Designing a helical minibinder against ribosomal protein uL23

A phenylalanine projecting from a helix was the most distinctive residue of this site on uL23, a protein of the large ribosomal subunit. Around it lay small hydrophobic side chains, a few charged ones and a neighbouring strand. All structures and binding effects described here were computed, and none was measured.

Target sequence: MAKENDKKAEEKTKLPAKEAKPKEVKSAKPAKKKQEKEIPKADAKAVSDAFDIVKFVLMTEKSIRMVESQNKLVFIVNRSSKRNQIRKSIEHAFGSPVSGISIVIDQSGRKKAFVKFSNPGAAGDIAIKLGVI

Starting binder: NEEEEEEEEELEEELIEEMMEEIEEMYREIMGEEIPEELVKKIKRRFKGMREDLGEPVSYSELAFYFDNFINFIKQILLQIKKRRNQ

Co-folded model of the target and the binder:
């Protein structure tokens, strides 16, 4: 008989305490590092600009094969993008210098950028980081 | 027919929300701050437009794979920005 009470008593008071403290969040420590202030909207813009140029990595068997055989990655990019914009976006996103870019418009109208990296094996490293390989 | 289409849209929307949650958590962990709302809107728009940008029909699992790769692309950008901050 008394055993049943032990099972249901301890469940109700676990985590509700969180909703009781929302007002306490002290701003008493104004550790407002100035670097987290507004002038640095550049970080969000940098991310946004990369999206404006690079749409996604092409993951066909042929394009994946180029990673190891030619140290290249194939990107589908914005149709309005130019070679220099593509280079800057790729170099900024991966921190790897680019030695050359070939641009092709496929039959679907997609702009493909074949990006060759300067450092040997760089395309492979990037492919691993993207989860392509 | 109409029911199948609605189920697929619901699955895709759920996937996008899961990916947005992952991105928000990733951004917070790497950058140490909440992701700006403007960036959230832009990323979500990219997810919603991905199927059209691919230009060919893809299965749900293939779409999820492209979403994952896009998240990893964002991650690399964030890591590079963080690296520059530490200089």
């Amino acid at each position: 008989m008394a055993k049943e009470n032990d099972k249901k008593a301890e469940e109700k008071t676990k985590l509700p305490a969180k909703e009781a403290k929302p007002k306490e969040v002290k701003s008493a420590k104004p550790a407002k590092k100035k670097q987290e202030k507004e002038i640095p909207k550049a970080d969000a813009k940098a991310v946004s600009d990369a999206f404006d140029i690079v749409k996604f990595v092409l993951m066909t068997e042929k394009s994946i094969r180029m990673v190891e055989s030619q140290n290249k990655l194939v990107f589908i990019v914005n149709r309005s993008s130019k070679r220099n914009q593509i280079r800057k976006s790729i170099e900024h996103a991966f921190g790897s210098p680019v030695s050359g870019i070939s641009i092709v418009i496929d039959q679907s109208g997609r702009k493909k950028a074949f990006v060759k990296f300067s450092n040997p094996g760089a395309a492979g490293d990037i492919a691993i980081k993207l989860g392509v390989i | 027919n109409e029911e199948e289409e609605e189920e697929e849209e619901e699955l895709e929307e759920e996937l996008i929300e899961e990916m947005m949650e992952e991105i928000e958590e990733m951004y917070r962990e790497i950058m140490g701050e909440e992701i700006p709302e403007e960036l959230v809107k832009k990323i979500k728009r990219r997810f919603k437009g991905m199927r059209e940008d691919l230009g060919e029909p893809v299965s749900y699992s293939e779409l999820a794979f492209y979403f994952d790769n896009f998240i990893n692309f964002i991650k690399q950008i964030l890591l590079q920005i963080k690296k520059r901050r530490n200089q």

The 87-residue binder met the site mainly with its second and third helices, surrounding that phenylalanine, target Phe51, with Leu39, Lys42, Ile43, Phe70, Phe73 and Ile74. Each variant below was built on, and compared with, the best design so far, called the baseline. All substitutions were in the binder.

The first variant combined Asp53 to Pro with Phe65 to Met, and predicted affinity decreased. Asp53 had formed a salt bridge with target Lys55. The proline instead lay against target Phe56 and made a backbone hydrogen bond to target Arg110, in a shifted pose. Met65 kept the contact with target Met59, so the lost charge pair was a plausible cost.

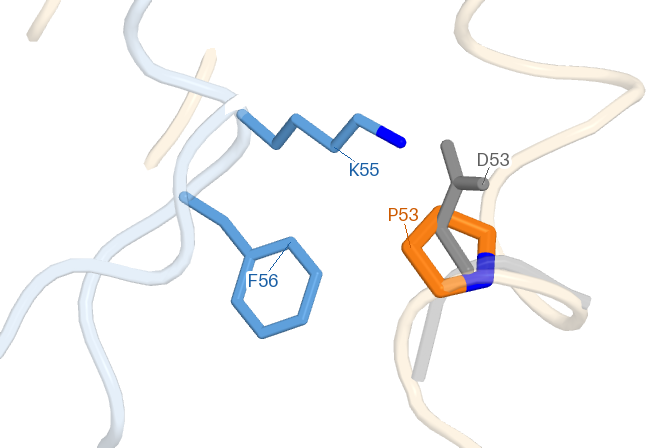
Asp53 to Pro near target Lys55 and Phe56, with the old binder overlaid on the new pose, the old side chain gray, the new one orange and target residues blue. Here and below, any dashes link polar atoms that lie close in one sampled model; a bond that most other predictions lack is treated as absent in the text.

With Gln80 to Tyr and Arg84 to Met, the binder was predicted to bind worse. Gln80 had rested against target Ala93 and Phe94, whereas the bulkier tyrosine lay by target His92 and Gly95. Met84 lost the arginine's faint contact with that histidine. Either change could have loosened this end of the third helix.

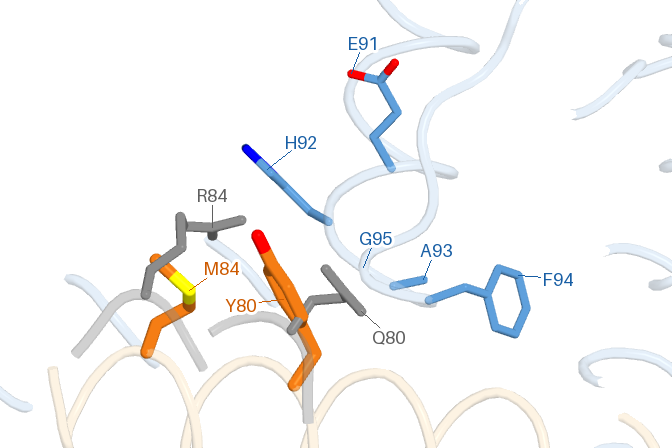
Gln80 to Tyr and Arg84 to Met beside target His92, Ala93, Phe94 and Gly95.

Val40 to Ala and Asn69 to Ala came next, and the modelled interface improved. Position 40 had no stable target contact in either form. Ala69 stayed against target Met59 but gave up a hydrogen bond to the backbone of target Leu130. The contacts did not explain the gain, though alanine favors helices and may have suited a nonpolar spot. Both substitutions entered the baseline.

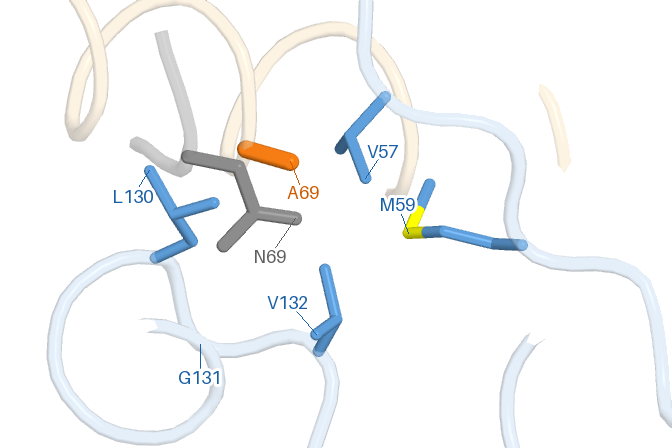
Asn69 to Ala among target Val57, Met59, Leu130 and Val132.

Predicted affinity increased with Gln76 to Met and Ile81 to Val. Met76 retained the contacts with target Phe94 and Lys129 and added Leu130, a patch that plausibly suited a flexible, nonpolar chain. Ile81 had touched only target Asp43, while the smaller valine also met Ala46 and Val47. The pair was carried forward, with the credit undivided.

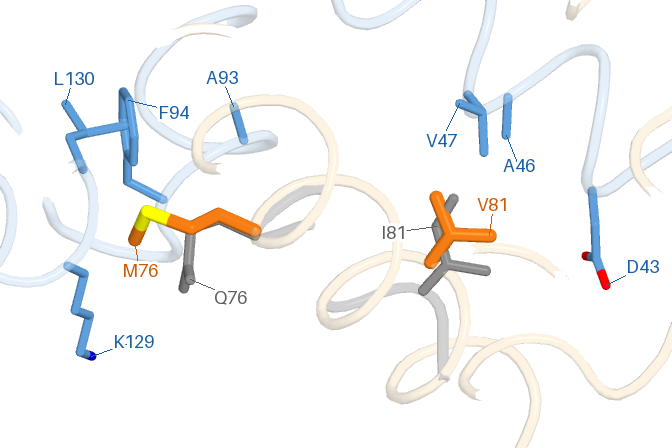
Gln76 to Met and Ile81 to Val, with target Asp43, Ala46, Val47, Phe94, Lys129 and Leu130.

The variant carrying Glu33 to Ala and Leu78 to Ala was expected to enhance affinity. Binder residue 33, in a loop, moved its contact from target Pro40 to Ile39. In the starting design the glutamate had been close to target Asp43, so removing a like charge may have helped. Ala78 only grazed target Val47, which the leucine had contacted fully. This became the new baseline.

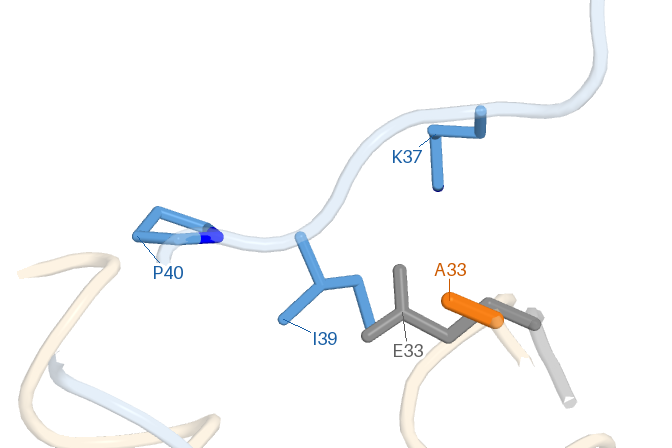
Glu33 to Ala near target Lys37, Ile39 and Pro40.

After Asp68 to Asn and Ile74 to Phe, the modelled interface deteriorated. Position 68 remained marginal, just brushing target Leu130. Phe74 kept the contact with target Phe51 and added Val47, but binder Leu39 and Lys42 both lost touch with Phe51. The larger ring may have crowded its neighbours away.

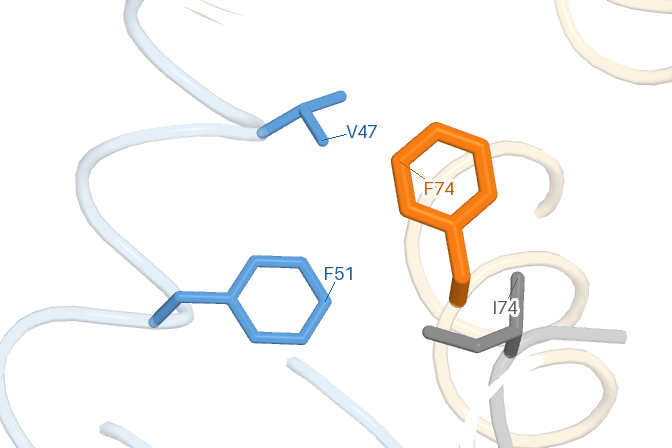
Ile74 to Phe next to target Val47 and Phe51.

Leu39 to Phe together with Tyr66 to Phe lowered predicted affinity sharply. Phe39 kept most of the leucine's contacts but lost target Ala44. Tyr66 had spanned target Phe56, Leu58 and Met59 and hydrogen-bonded to the Met59 backbone, whereas Phe66 retained only a nonpolar contact with Met59. The hydroxyl may have anchored the ring, although the extra bulk at 39 could also have hurt.

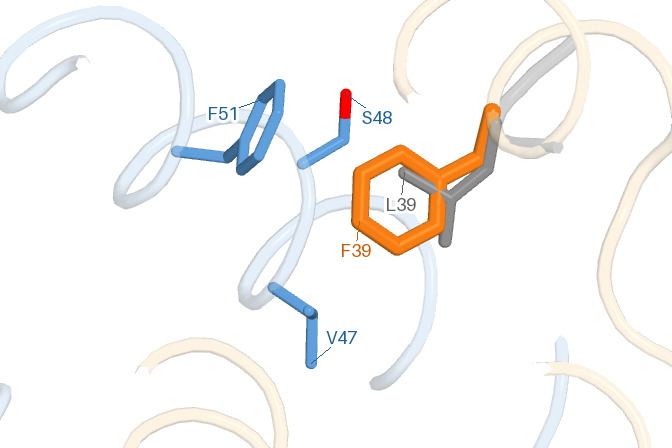
Leu39 to Phe by target Val47, Ser48 and Phe51, with the old binder overlaid on the new pose.

A variant with Lys42 to Phe and Ala69 to Met was predicted to bind far worse. Lys42 had hydrogen-bonded to the side chain and backbone of target Ser48, paired with target Asp52 and leaned on target Phe51. Phenylalanine preserved only the last of these. Met69 reached target Phe56, Val57, Met59 and Val132, but binder Tyr66 lost target Leu58. The added hydrophobic contact apparently could not replace the lysine's polar network, and may itself have caused crowding.

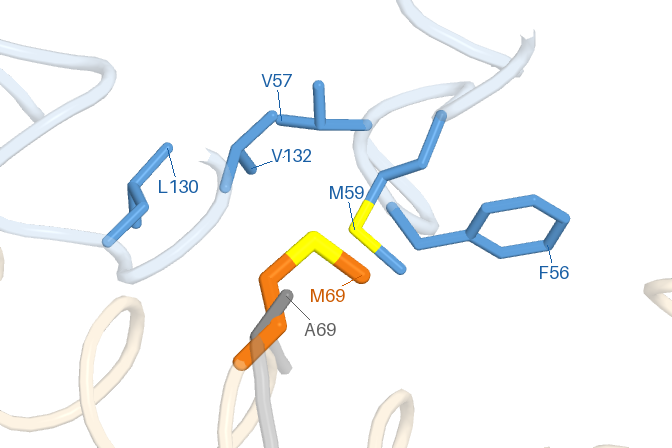
Ala69 to Met among target Phe56, Val57, Met59 and Val132.

Met26 to Ile and Met31 to Leu left predicted affinity about the same. Position 26 stayed clear of the target, and Leu31 touched target Asp43 as the methionine had. These conservative swaps in the first helix were not kept.

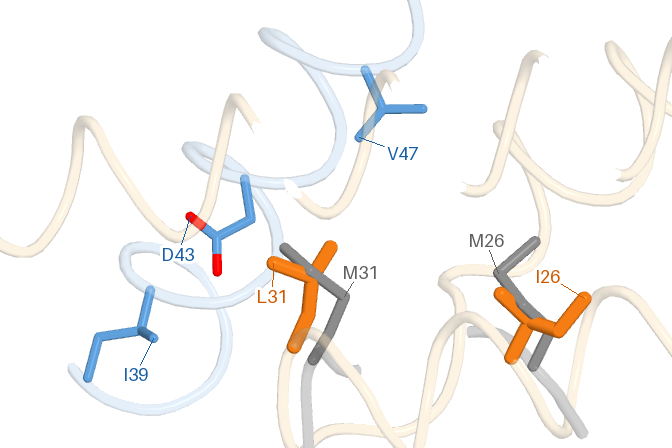
Met31 to Leu and Met26 to Ile, with target Ile39, Asp43 and Val47.

For Glu2 to Asn with Phe65 to Met, the modelled interface was essentially unchanged. Residue 2 was away from the target, and Met65 turned a glancing contact with target Met59 into a steady one. The baseline stayed, but this tolerance suggested that the proline had been the main problem in the first variant.

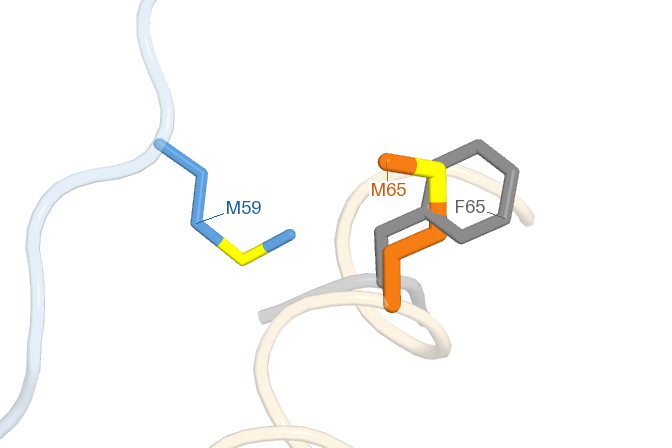
Phe65 to Met beside target Met59.

The pairing of Ala33 to Val and Phe73 to Met was predicted to bind about as well as the baseline, and was not adopted. Val33 touched target Pro40 in place of Ile39. Met73 held on to target Val54 and Phe94 while trading Phe51 for Leu130. A long hydrophobic chain thus seemed able to stand in for the ring.

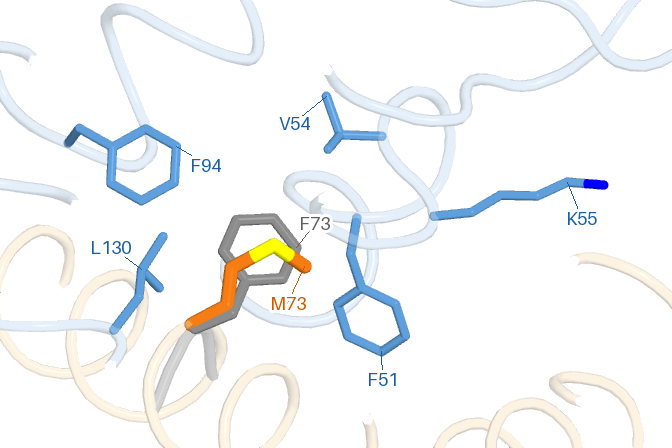
Phe73 to Met among target Phe51, Val54, Phe94 and Leu130, with the old binder overlaid on the new pose.

Tyr66 to Leu plus Gln80 to His was expected to reduce affinity. Like phenylalanine before it, Leu66 touched only target Met59 and made no hydrogen bond. His80 left target Phe94 and bonded to the backbone of target His92, while binder Arg84 lost its own bond to that backbone. The histidine may simply have displaced an existing partner.

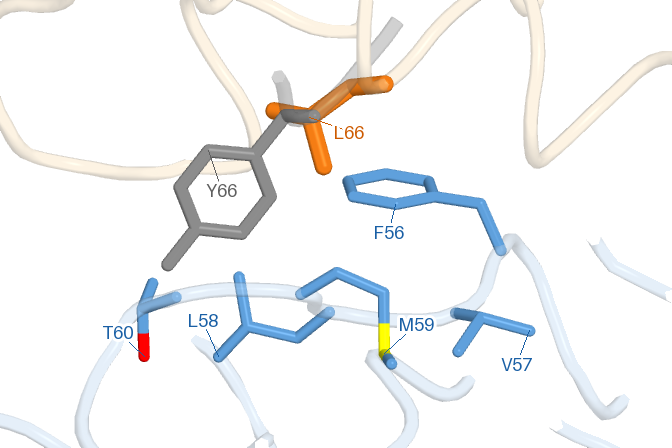
Tyr66 to Leu near target Phe56, Leu58 and Met59.

Predicted affinity fell with Asp68 to Trp and Val81 to Phe. Even tryptophan at 68 only skimmed target Leu130. Phe81 kept target Ala46 and Val47 but exchanged Asp43 for His92. The spot may suit a compact side chain, though a cost from replacing Asp68 could not be excluded.

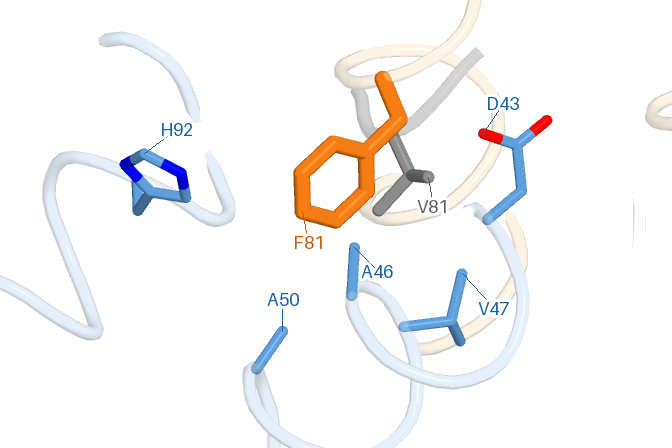
Val81 to Phe with target Asp43, Ala46, Val47 and His92.

Arg46 to Met and Arg84 to Lys made no clear difference to predicted affinity, so the baseline stood. Met46 still lay against target Phe51 and Lys55, and Lys84 against target His92, but each lost a hydrogen bond to the target backbone. Those bonds appeared dispensable while long side chains maintained the packing.

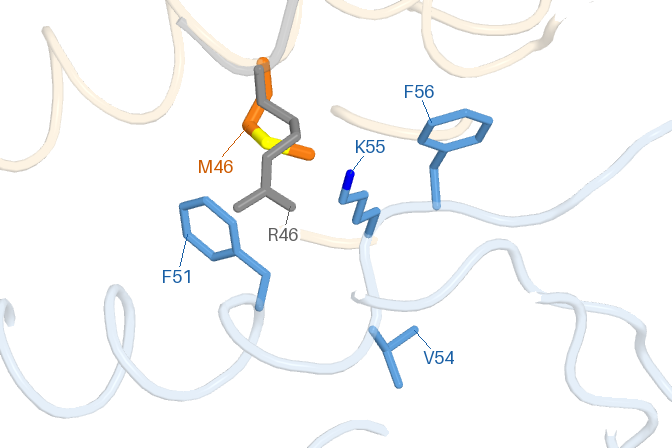
Arg46 to Met beside target Phe51 and Lys55.

The modelled interface deteriorated with Ile77 to Val and Arg85 to Leu. The shorter Val77 kept target Val47, Ala50 and Ala93 but no longer reached Phe51, and binder Ile74 lost that ring too. Leu85 touched target Asp43 without the arginine's salt bridge. Either loss could account for the result.

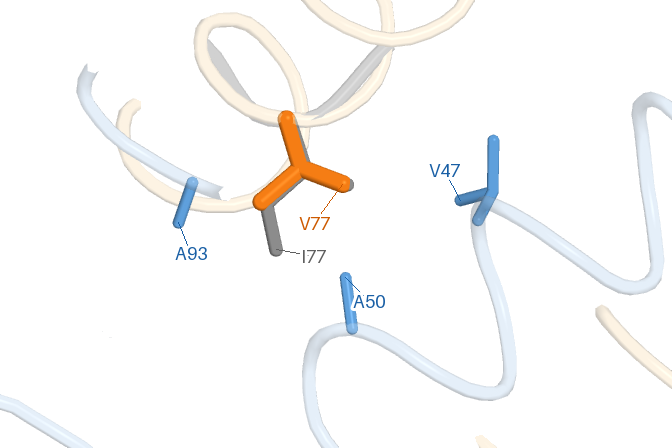
Ile77 to Val among target Val47, Ala50 and Ala93, with the old binder overlaid on the new pose.

With Tyr27 to His and Arg84 to Glu, predicted affinity dropped steeply. His27 lost the tyrosine's light contacts with target Ala44 and Val47. Glu84 hydrogen-bonded to target His92 itself instead of its backbone, and binder Phe73 and Ile77 both came away from target Phe51. A negative charge near target Glu91 may have been unfavorable, consistent with lysine being tolerated here, but Tyr27 could also have supported the binder's fold.

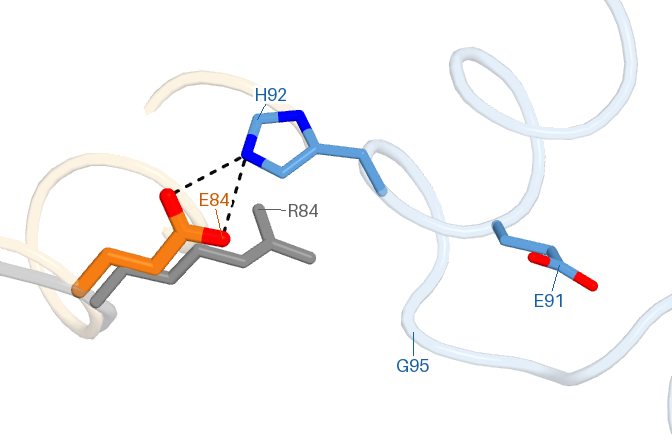
Arg84 to Glu near target Glu91, His92 and Gly95.

The binder with Ile74 to Leu and Ile77 to Glu was predicted to bind worse. Leu74 still touched target Phe51. Glu77 gained hydrogen bonds to target His92 and the backbone of target Ala93 but, like Val77, lost Phe51. The new bonds probably did not repay the cost of placing a charge among nonpolar side chains.

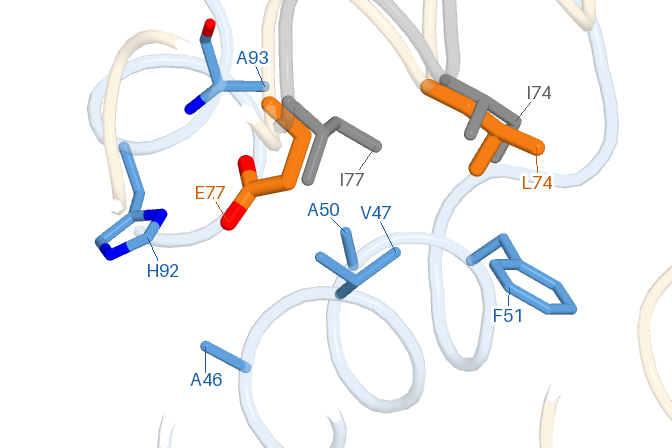
Ile77 to Glu and Ile74 to Leu, with target Val47, Ala50, Phe51, His92 and Ala93.

Lys42 to Thr combined with Phe73 to Val caused a large decrease in predicted affinity. Thr42 touched target Phe51 but lost the bonds to Ser48 and Asp52. Val73 lost target Phe51, Val54 and Phe94 and met only Leu130, and binder Phe70 and Ile74 also left Phe51. Unlike methionine, valine was probably too short for this space, so the variant may have suffered at both positions.

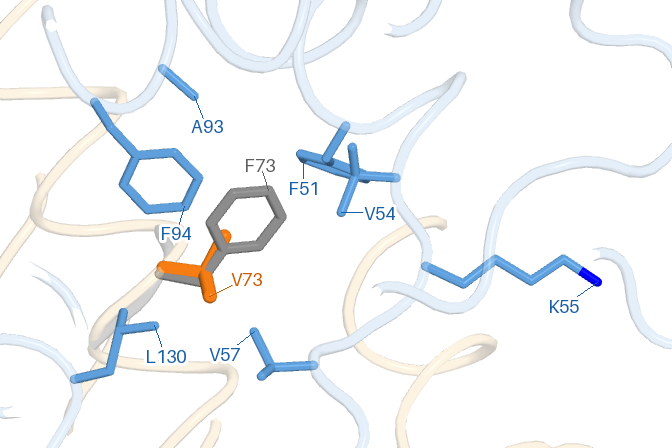
Phe73 to Val among target Phe51, Val54, Phe94 and Leu130.

The best design overall was therefore the baseline carrying Glu33 to Ala, Val40 to Ala, Asn69 to Ala, Gln76 to Met, Leu78 to Ala and Ile81 to Val. It was predicted to bind far better than the starting binder, with a confidently modelled interface.

Final binder: NEEEEEEEEELEEELIEEMMEEIEEMYREIMGAEIPEELAKKIKRRFKGMREDLGEPVSYSELAFYFDAFINFIKMIALQVKKRRNQ

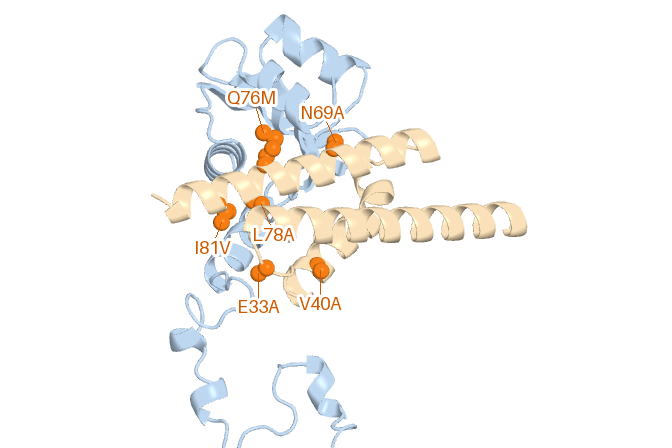
The final complex, with the target pale blue, the binder pale orange and side chains that differ from the start shown as orange spheres.

Since substitutions came in pairs, the preferences of single positions remained inferences. The predictions favored a close-fitting hydrophobic collar around target Phe51, made of binder Leu39, Ile43, Phe70, Ile74 and Ile77, with a large nonpolar residue, Phe or Met, at 73. They also favored methionine at 76 against target Phe94 and Leu130, a compact valine at 81 and alanine at 69.

Around that core, the predictions favored binder Lys42 for target Ser48 and Asp52, Tyr66 for the backbone of target Met59, and Gln80 beside target Phe94. Charge pairs from binder Asp53 to target Lys55 and from binder Arg85 to target Asp43 looked worth keeping, as did a positive side chain at 84. The changes to avoid in the binder were aromatic rings at 39, 74, 80 and 81, short side chains at 73 and 77, acids at 33, 77 and 84, and any replacement that gave up the polar bonds of Lys42 or Tyr66.